Ranking variants of a minibinder against a Fusobacterium SMI1/KNR4 family protein

The starting design is an 88-residue minibinder that rests its first two helices and their connecting loop against the target, an SMI1/KNR4 family protein from Fusobacterium.

Target sequence: MSEFNWNNFISELKKFQKGIENIGGEFFREFKIGTPAKEEEILEVEKKLGYRIPEDFRDILLNYSSCFEYFWNIYKGVSEEQIKLPDNLKGIFAGDLHWELNVLVKFQEDNKDWIEECFPDYNNEYDRVWHNKMLFYEVGNGDYLAIELEKENYGKIAYLSHDYGDGHGYYLADNFKELLSNWSKVGCVGGEDWQWEVFYTEGKGIDPECENAKEWREYIFSKI

Starting design: MTRVERAAAQILENIRQNVERGKPNAGTDGEKGRRPIVPYLKNKVRLDADELSEYIALVEAGAAGDADQRSYAEQYLAVVREYRDDLR

The predicted pose of the binder on its target:
């Protein structure tokens, strides 16, 4: 397994930013790389969570960035000509990667509410997906990405659908650093499952070597 | 855009995608253990009762032009109205 490289990760994101802009897309918000957290700040959050943040994510928060925003879209107004994508990629409209140390406790409170109101039965296969997770990423449609806390799959990145999404219970990566490495190679297309599913390979998660990912990069980078 | 307008735009996009992909409307109170609308309103939308009245109007208007979207929105908004009334 390759060692994670922050600079390569950032380089992939900047390359996609340029590619997206070249085809007429835009960033809703400035690409933001917040400063790393201090250990004391992480320990305070862990105290409130009641457990240690999984090591791969903890390392990112401590050593690279505690607040990160990367958000683009290629959506055009109703009266404007839409950006034309290859047929197999036509569901793609946005990329979105974000995290923030200081929202993790709030997301734990949200998770408790979701479980109590909608997904209370750990023995139900659908409901179980919402249990024993650390939520870290709020999808625009009300879904979440989370880190698995159960021992057998500890550290894997899970997709939690609130409304029967096709990606519900899928693991997008084996750990947080793998998520960053693989997702950046497709420009972080998502978060919604109907967007990243074209890059999904069973048993691998988001697969930057799949045929659709290669076509996507060829399309995005063809004019650079 | 106001908070209310942004929330309405998001749910209208959710409705459009769910209709397009043939997903069930997960928001009916009659679905046992499947009432995700209230947690969505509480945790994502986070509007008070007066703001929800404006939200309802915007969602109705935005979904009105497509019969399938309108039908989906009516079911969703039935739950939203109950939620709003409970806040009062």
């Amino acid at each position: 397994m390759s060692e994670f490289n922050w600079n390569n990760f950032i380089s992939e994101l900047k390359k996609f930013q340029k590619g997206i802009e070249n085809i007429g897309g835009e960033f809703f918000r400035e690409f933001k790389i917040g400063t790393p957290a201090k250990e004391e700040e992480i320990l305070e959050v862990e105290k409130k969570l009641g457990y240690r943040i999984p090591e791969d994510f903890r390392d990112i928060l401590l050593n690279y960035s505690s607040c990160f925003e990367y958000f683009w879209n290629i959506y055009k107004g109703v009266s404007e000509e839409q950006i034309k994508l290859p047929d197999n990629l036509k569901g793609i409209f946005a990329g979105d990667l974000h995290w923030e140390l200081n929202v993790l406790v709030k997301f734990q409170e949200d998770n408790k509410d979701w479980i109590e109101e909608c997904f209370p039965d750990y023995n139900n296969e659908y409901d179980r997906v919402w249990h024993n997770k650390m939520l870290f990423y709020e999808v625009g449609n009300g879904d979440y990405l989370a880190i698995e806390l159960e021992k057998e799959n500890y550290g894997k990145i899970a997709y939690l659908s609130h409304d029967y999404g096709d990606g519900h219970g899928y693991y997008l990566a084996d750990n947080f650093k793998e998520l960053l490495s693989n997702w950046s190679k497709v420009g972080c297309v998502g978060g919604e499952d109907w967007q990243w599913e074209v890059f999904y390979t069973e048993g691998k998660g988001i697969d930057p070597e799949c045929e659709n990912a290669k076509e996507w990069r060829e399309y995005i980078f063809s004019k650079i | 855009m106001t908070r209310v307008e942004r929330a309405a735009a998001q749910i209208l996009e959710n409705i459009r995608q769910n209709v397009e992909r043939g997903k069930p409307n997960a928001g009916t109170d009659g679905e046992k253990g499947r009432r995700p609308i209230v947690p969505y309103l509480k945790n994502k939308v986070r509007l008070d009762a007066d703001e929800l009245s404006e939200y309802i109007a915007l969602v109705e208007a935005g979904a009105a032009g497509d019969a399938d979207q309108r039908s989906y929105a009516e079911q969703y908004l039935a739950v939203v109205r109950e939620y709003r009334d409970d806040l009062r």

The binder's first helix runs past target G140, N141, D163 and W194, while its second lies against the target helix bearing W114 and C118. All structures and outcomes here come from computation rather than measurement. Each mutant is made from and compared with the baseline, the best design so far.

Problem: Binder A26, in the connecting loop, only grazes target Y164. Does A26→M strengthen or weaken the complex?

Solution: Neither, the prediction says, and alanine stays. Methionine reaches target H162 and D163, but the added contact brings no evident benefit.

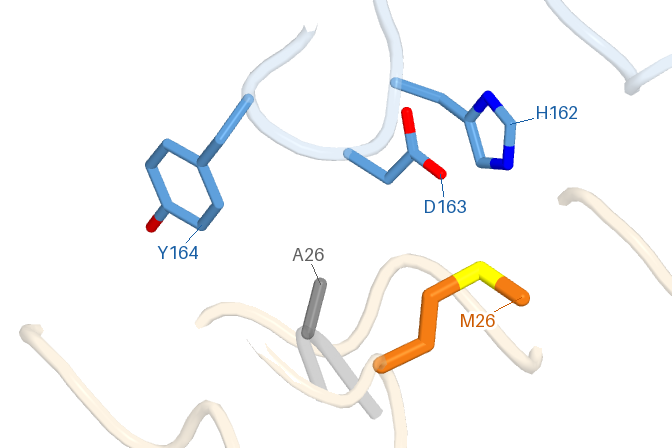
A26→M near target H162, D163 and Y164, with the old side chain gray, the new one orange and target residues blue. Throughout, dashed lines are the polar contacts of just the one model drawn; only those that persist from model to model count as bonds in the text.

Problem: Binder N43, in the second helix, rests against target D110. Does N43→W help or hurt?

Solution: It hurts predicted binding and is dropped. The mutant cannot be placed reliably on the target, perhaps because tryptophan is too bulky for a spot where a small polar amide meets an acidic side chain.

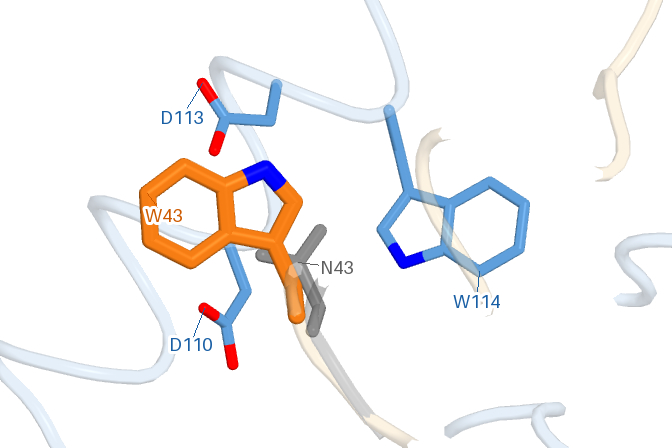
N43→W laid onto the baseline's pose, with target D110, D113 and W114.

Problem: Binder P36, in the second helix, nestles against target W114, C118 and H162. Could P36→Q give the binder a tighter hold?

Solution: No, the modelled hold stays similar, and proline remains. Glutamine gives up that packing for a hydrogen bond to the backbone of target H162, while binder R35 gains one to the backbone of target E117. The polar gains may simply offset the lost packing.

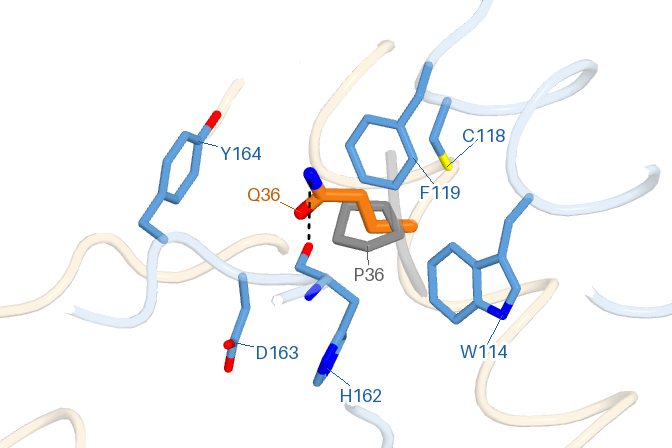
P36→Q among target W114, C118, F119 and H162.

Problem: Binder N18, in the first helix, hydrogen-bonds to target D163. Is N18→H harmful or helpful?

Solution: Helpful, by the prediction, and H18 joins the baseline. Histidine keeps the hydrogen bond and also presses against D163, which probably explains the gain. Nearby, binder K23 now leans on target Y164 and bonds to its backbone. Binder Q10 trades its backbone bond with target G140 for contact with N141, and binder R21 leaves target W194.

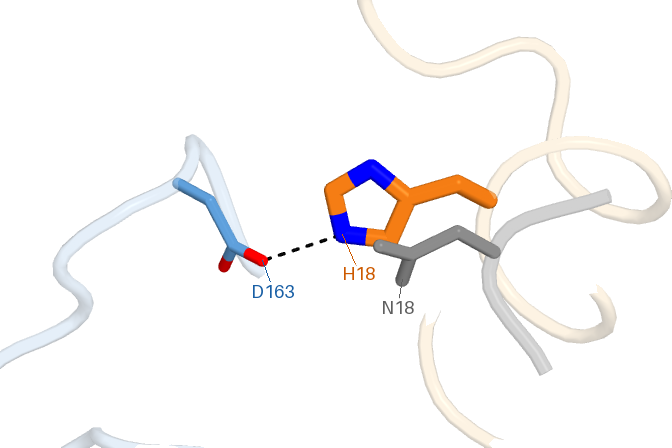
N18→H beside target D163.

Problem: Binder K44, in the second helix, lies along target E138, G140 and G142. Does the K44→L mutant still hold on as well as before?

Solution: No, it is predicted to hold far less well, so lysine stays. No dependable bound arrangement emerges. Lysine's slender chain and positive tip likely suit the glycines and acidic E138 in a way that branched, uncharged leucine cannot.

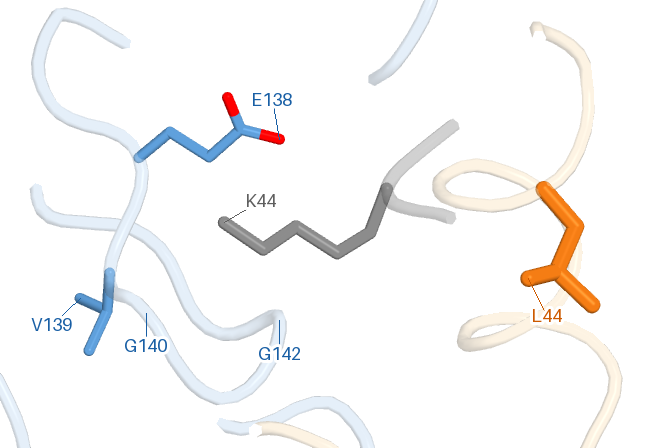
K44→L laid onto the baseline's pose, with target E138, V139, G140 and G142.

Problem: Binder V38, in the second helix, just brushes target E117. Does V38→F strengthen or weaken the complex?

Solution: It does neither in the computation, and valine is kept. Phenylalanine finds no lasting partner on the target, and binder K23 stops leaning on target Y164. The larger ring probably sits outside the interface.

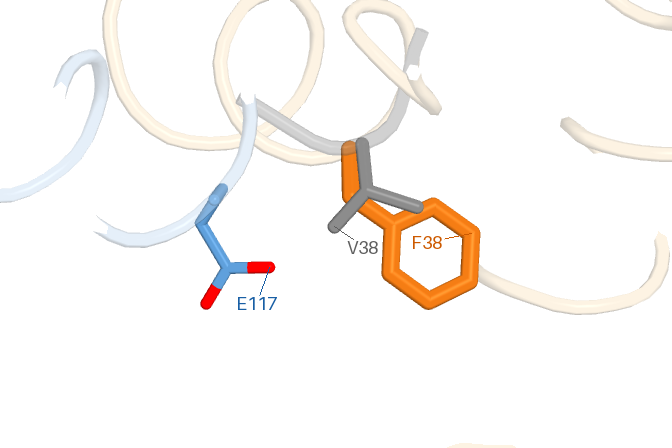
V38→F near target E117.

Problem: Binder N14, in the first helix, sits against target N141 and hydrogen-bonds to its backbone. Does N14→M help or hurt?

Solution: It hurts predicted binding badly, and the baseline stands. The binder's placement becomes uncertain. Methionine cannot reproduce the amide's hydrogen bond, which may be what aligns this helix with the target loop.

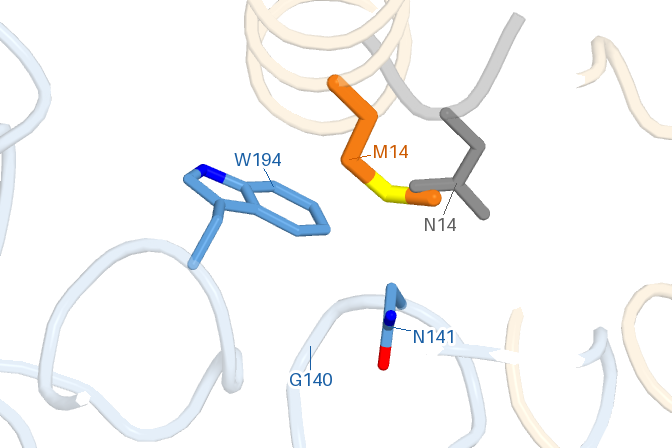
N14→M with target G140, N141 and W194.

Problem: Binder R46, in a loop, forms a salt bridge with target E138 but also lies near the positive charge of target K106. Could R46→L tighten the hold?

Solution: No, the expected hold is much the same, and arginine remains. Leucine makes no consistent target contact, so losing an attraction and a repulsion together may even out. Other shifts also run both ways: binder H18 and R34 gain bonds to the backbones of target D163 and C118, while binder K23 and K44 lose packing against target Y164 and G142.

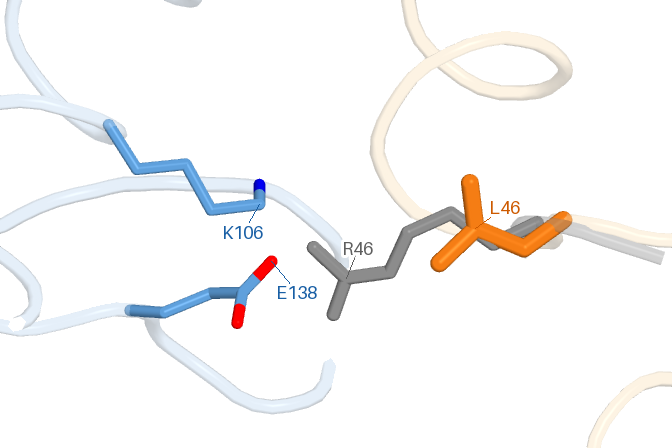
R46→L with target K106 and E138.

Problem: Binder E13, in the first helix, has only glancing contact with target F93 and W194. Is E13→V harmful or helpful?

Solution: Harmful, as modelled, so glutamate stays. Valine scarcely reaches W194. Elsewhere, binder R34 engages target N124 and D127, binder K44 takes over from R46 in pairing with target E138, and binder K23 loses its packing against target Y164. These contacts do not clearly explain the loss, though valine's poor fit in helices may contribute.

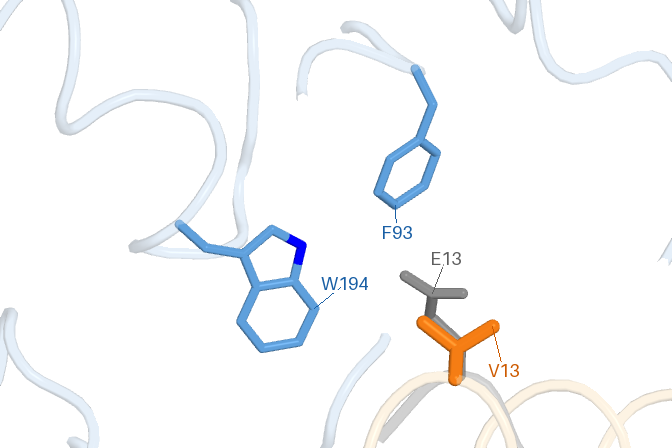
E13→V near target F93 and W194.

Problem: Binder K23, in the connecting loop, rests on target Y164, bonds to its backbone and forms a salt bridge with target D166. Does the K23→G mutant hold on as well as before?

Solution: No, its computed hold is far weaker, and it is set aside. The complex has no trustworthy arrangement. Glycine removes the side chain that reaches this acidic target loop, and probably loosens the binder's own loop too.

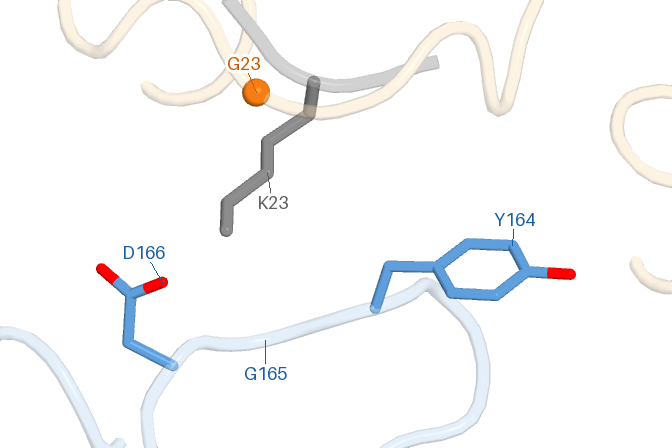
K23→G laid onto the baseline's pose, with target Y164, G165 and D166.

Problem: Binder R21, in the first helix, forms salt bridges with target D166 and E197. Does R21→S strengthen or weaken the complex?

Solution: It greatly weakens the predicted complex, so arginine is retained. How the mutant would dock is unclear. Serine is short and neutral, and presumably leaves these target acids without a partner that spans them.

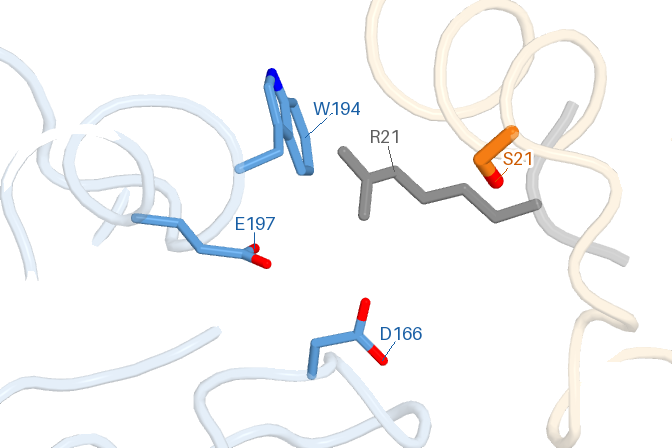
R21→S with target D166, W194 and E197.

Problem: In the current baseline, binder P36 sits against target H162. Does P36→Y help or hurt?

Solution: It hurts severely in the prediction, and proline stays. No convincing bound structure results. Since flexible glutamine is tolerated here, the likely trouble is the size and rigidity of the tyrosine ring rather than the loss of proline.

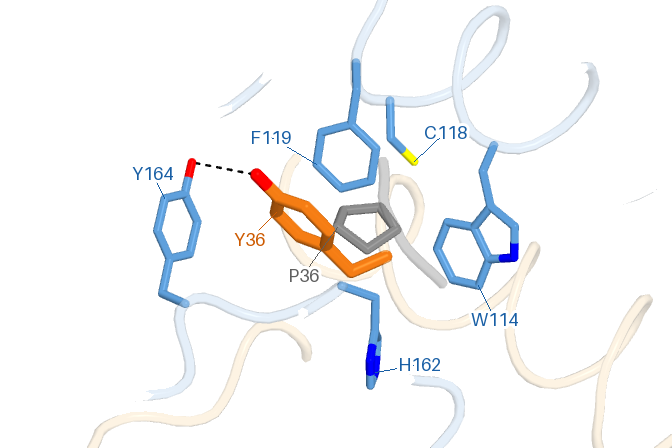
P36→Y among target W114, C118, F119, H162 and Y164.

Problem: Binder P39, in the second helix, touches target W114, E117 and C118. Could P39→L give the binder a tighter hold?

Solution: Yes, a tighter hold is predicted, and L39 is carried forward with H18. Leucine lies across target D113, W114 and E117. Its longer nonpolar side chain probably covers this target helix better, and replacing proline may steady the binder's helix. Binder R21 also returns to target W194, although binder K23 and K44 shed some packing and R46 loses its salt bridge.

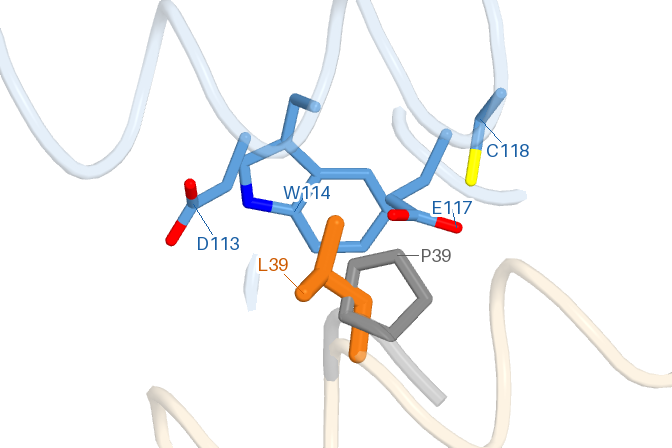
P39→L with target D113, W114, E117 and C118.

Problem: With L39 in place, binder P36 rests on target C118. Is P36→I harmful or helpful?

Solution: Very helpful, according to the computation, and I36 enters the baseline. Isoleucine fits against target C118, F119 and H162. This largely nonpolar patch seems to favor a medium-sized hydrophobic side chain over polar glutamine or bulky tyrosine, though those were tried on earlier baselines. Binder K32 also meets target F119 and forms a salt bridge with D127, while target D166 gains packing from binder K23 and loses its salt bridge to binder R21.

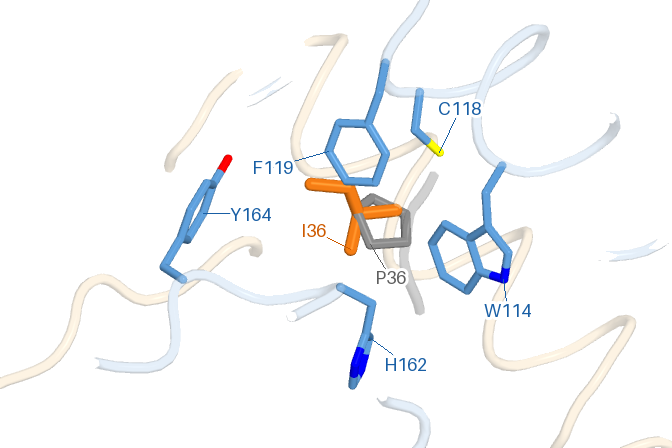
P36→I among target W114, C118, F119, H162 and Y164.

Problem: Binder A26 still makes only faint contact with target Y164. Does the A26→S mutant hold on as well as before?

Solution: Yes, about as well in the prediction, so the baseline keeps alanine. Serine merely skims target D163 and Y164, and its hydroxyl appears to add nothing useful.

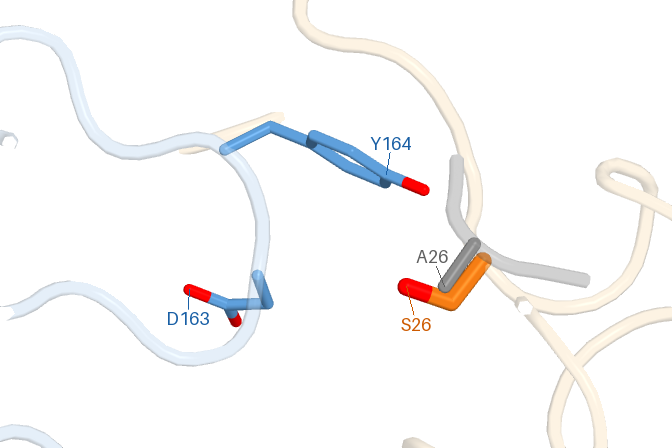
A26→S near target D163 and Y164.

The best design overall combines N18→H, P39→L and P36→I. It is predicted to bind far better than the start, and its interface is modelled with confidence.

Final design: MTRVERAAAQILENIRQHVERGKPNAGTDGEKGRRIIVLYLKNKVRLDADELSEYIALVEAGAAGDADQRSYAEQYLAVVREYRDDLR

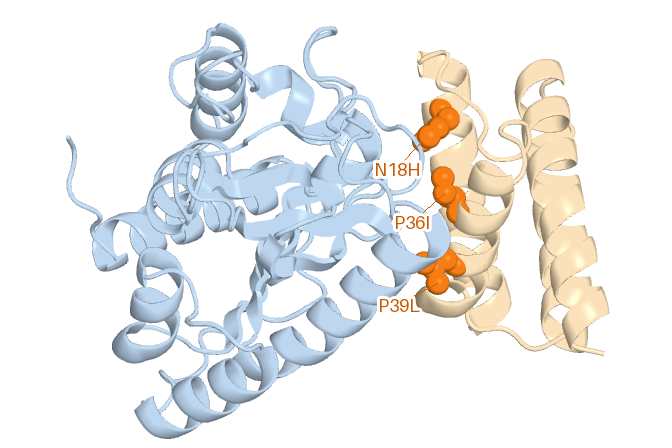
The whole final complex, with the target pale blue, the binder pale orange and the side chains that differ from the start as orange spheres.

The predictions favor a binder that joins hydrophobic packing to polar and positively charged anchors. On the second helix, they prefer medium-sized aliphatic side chains to proline: isoleucine at 36 against target C118, F119 and H162, and leucine at 39 along the target helix around W114. On the first helix, they favor asparagine at 14 to bond with the backbone of target N141, and histidine at 18 to both bond and pack with target D163. Long, positive side chains are preferred facing the target's acids, with binder R21, K23 and K44 meeting target E197, D166 and E138, respectively.

The same predictions argue against swapping those anchors for small or nonpolar residues, against large aromatic rings at binder positions 36 and 43, and against valine at 13. The changes tried at binder positions 26, 38 and 46 make little difference to expected binding.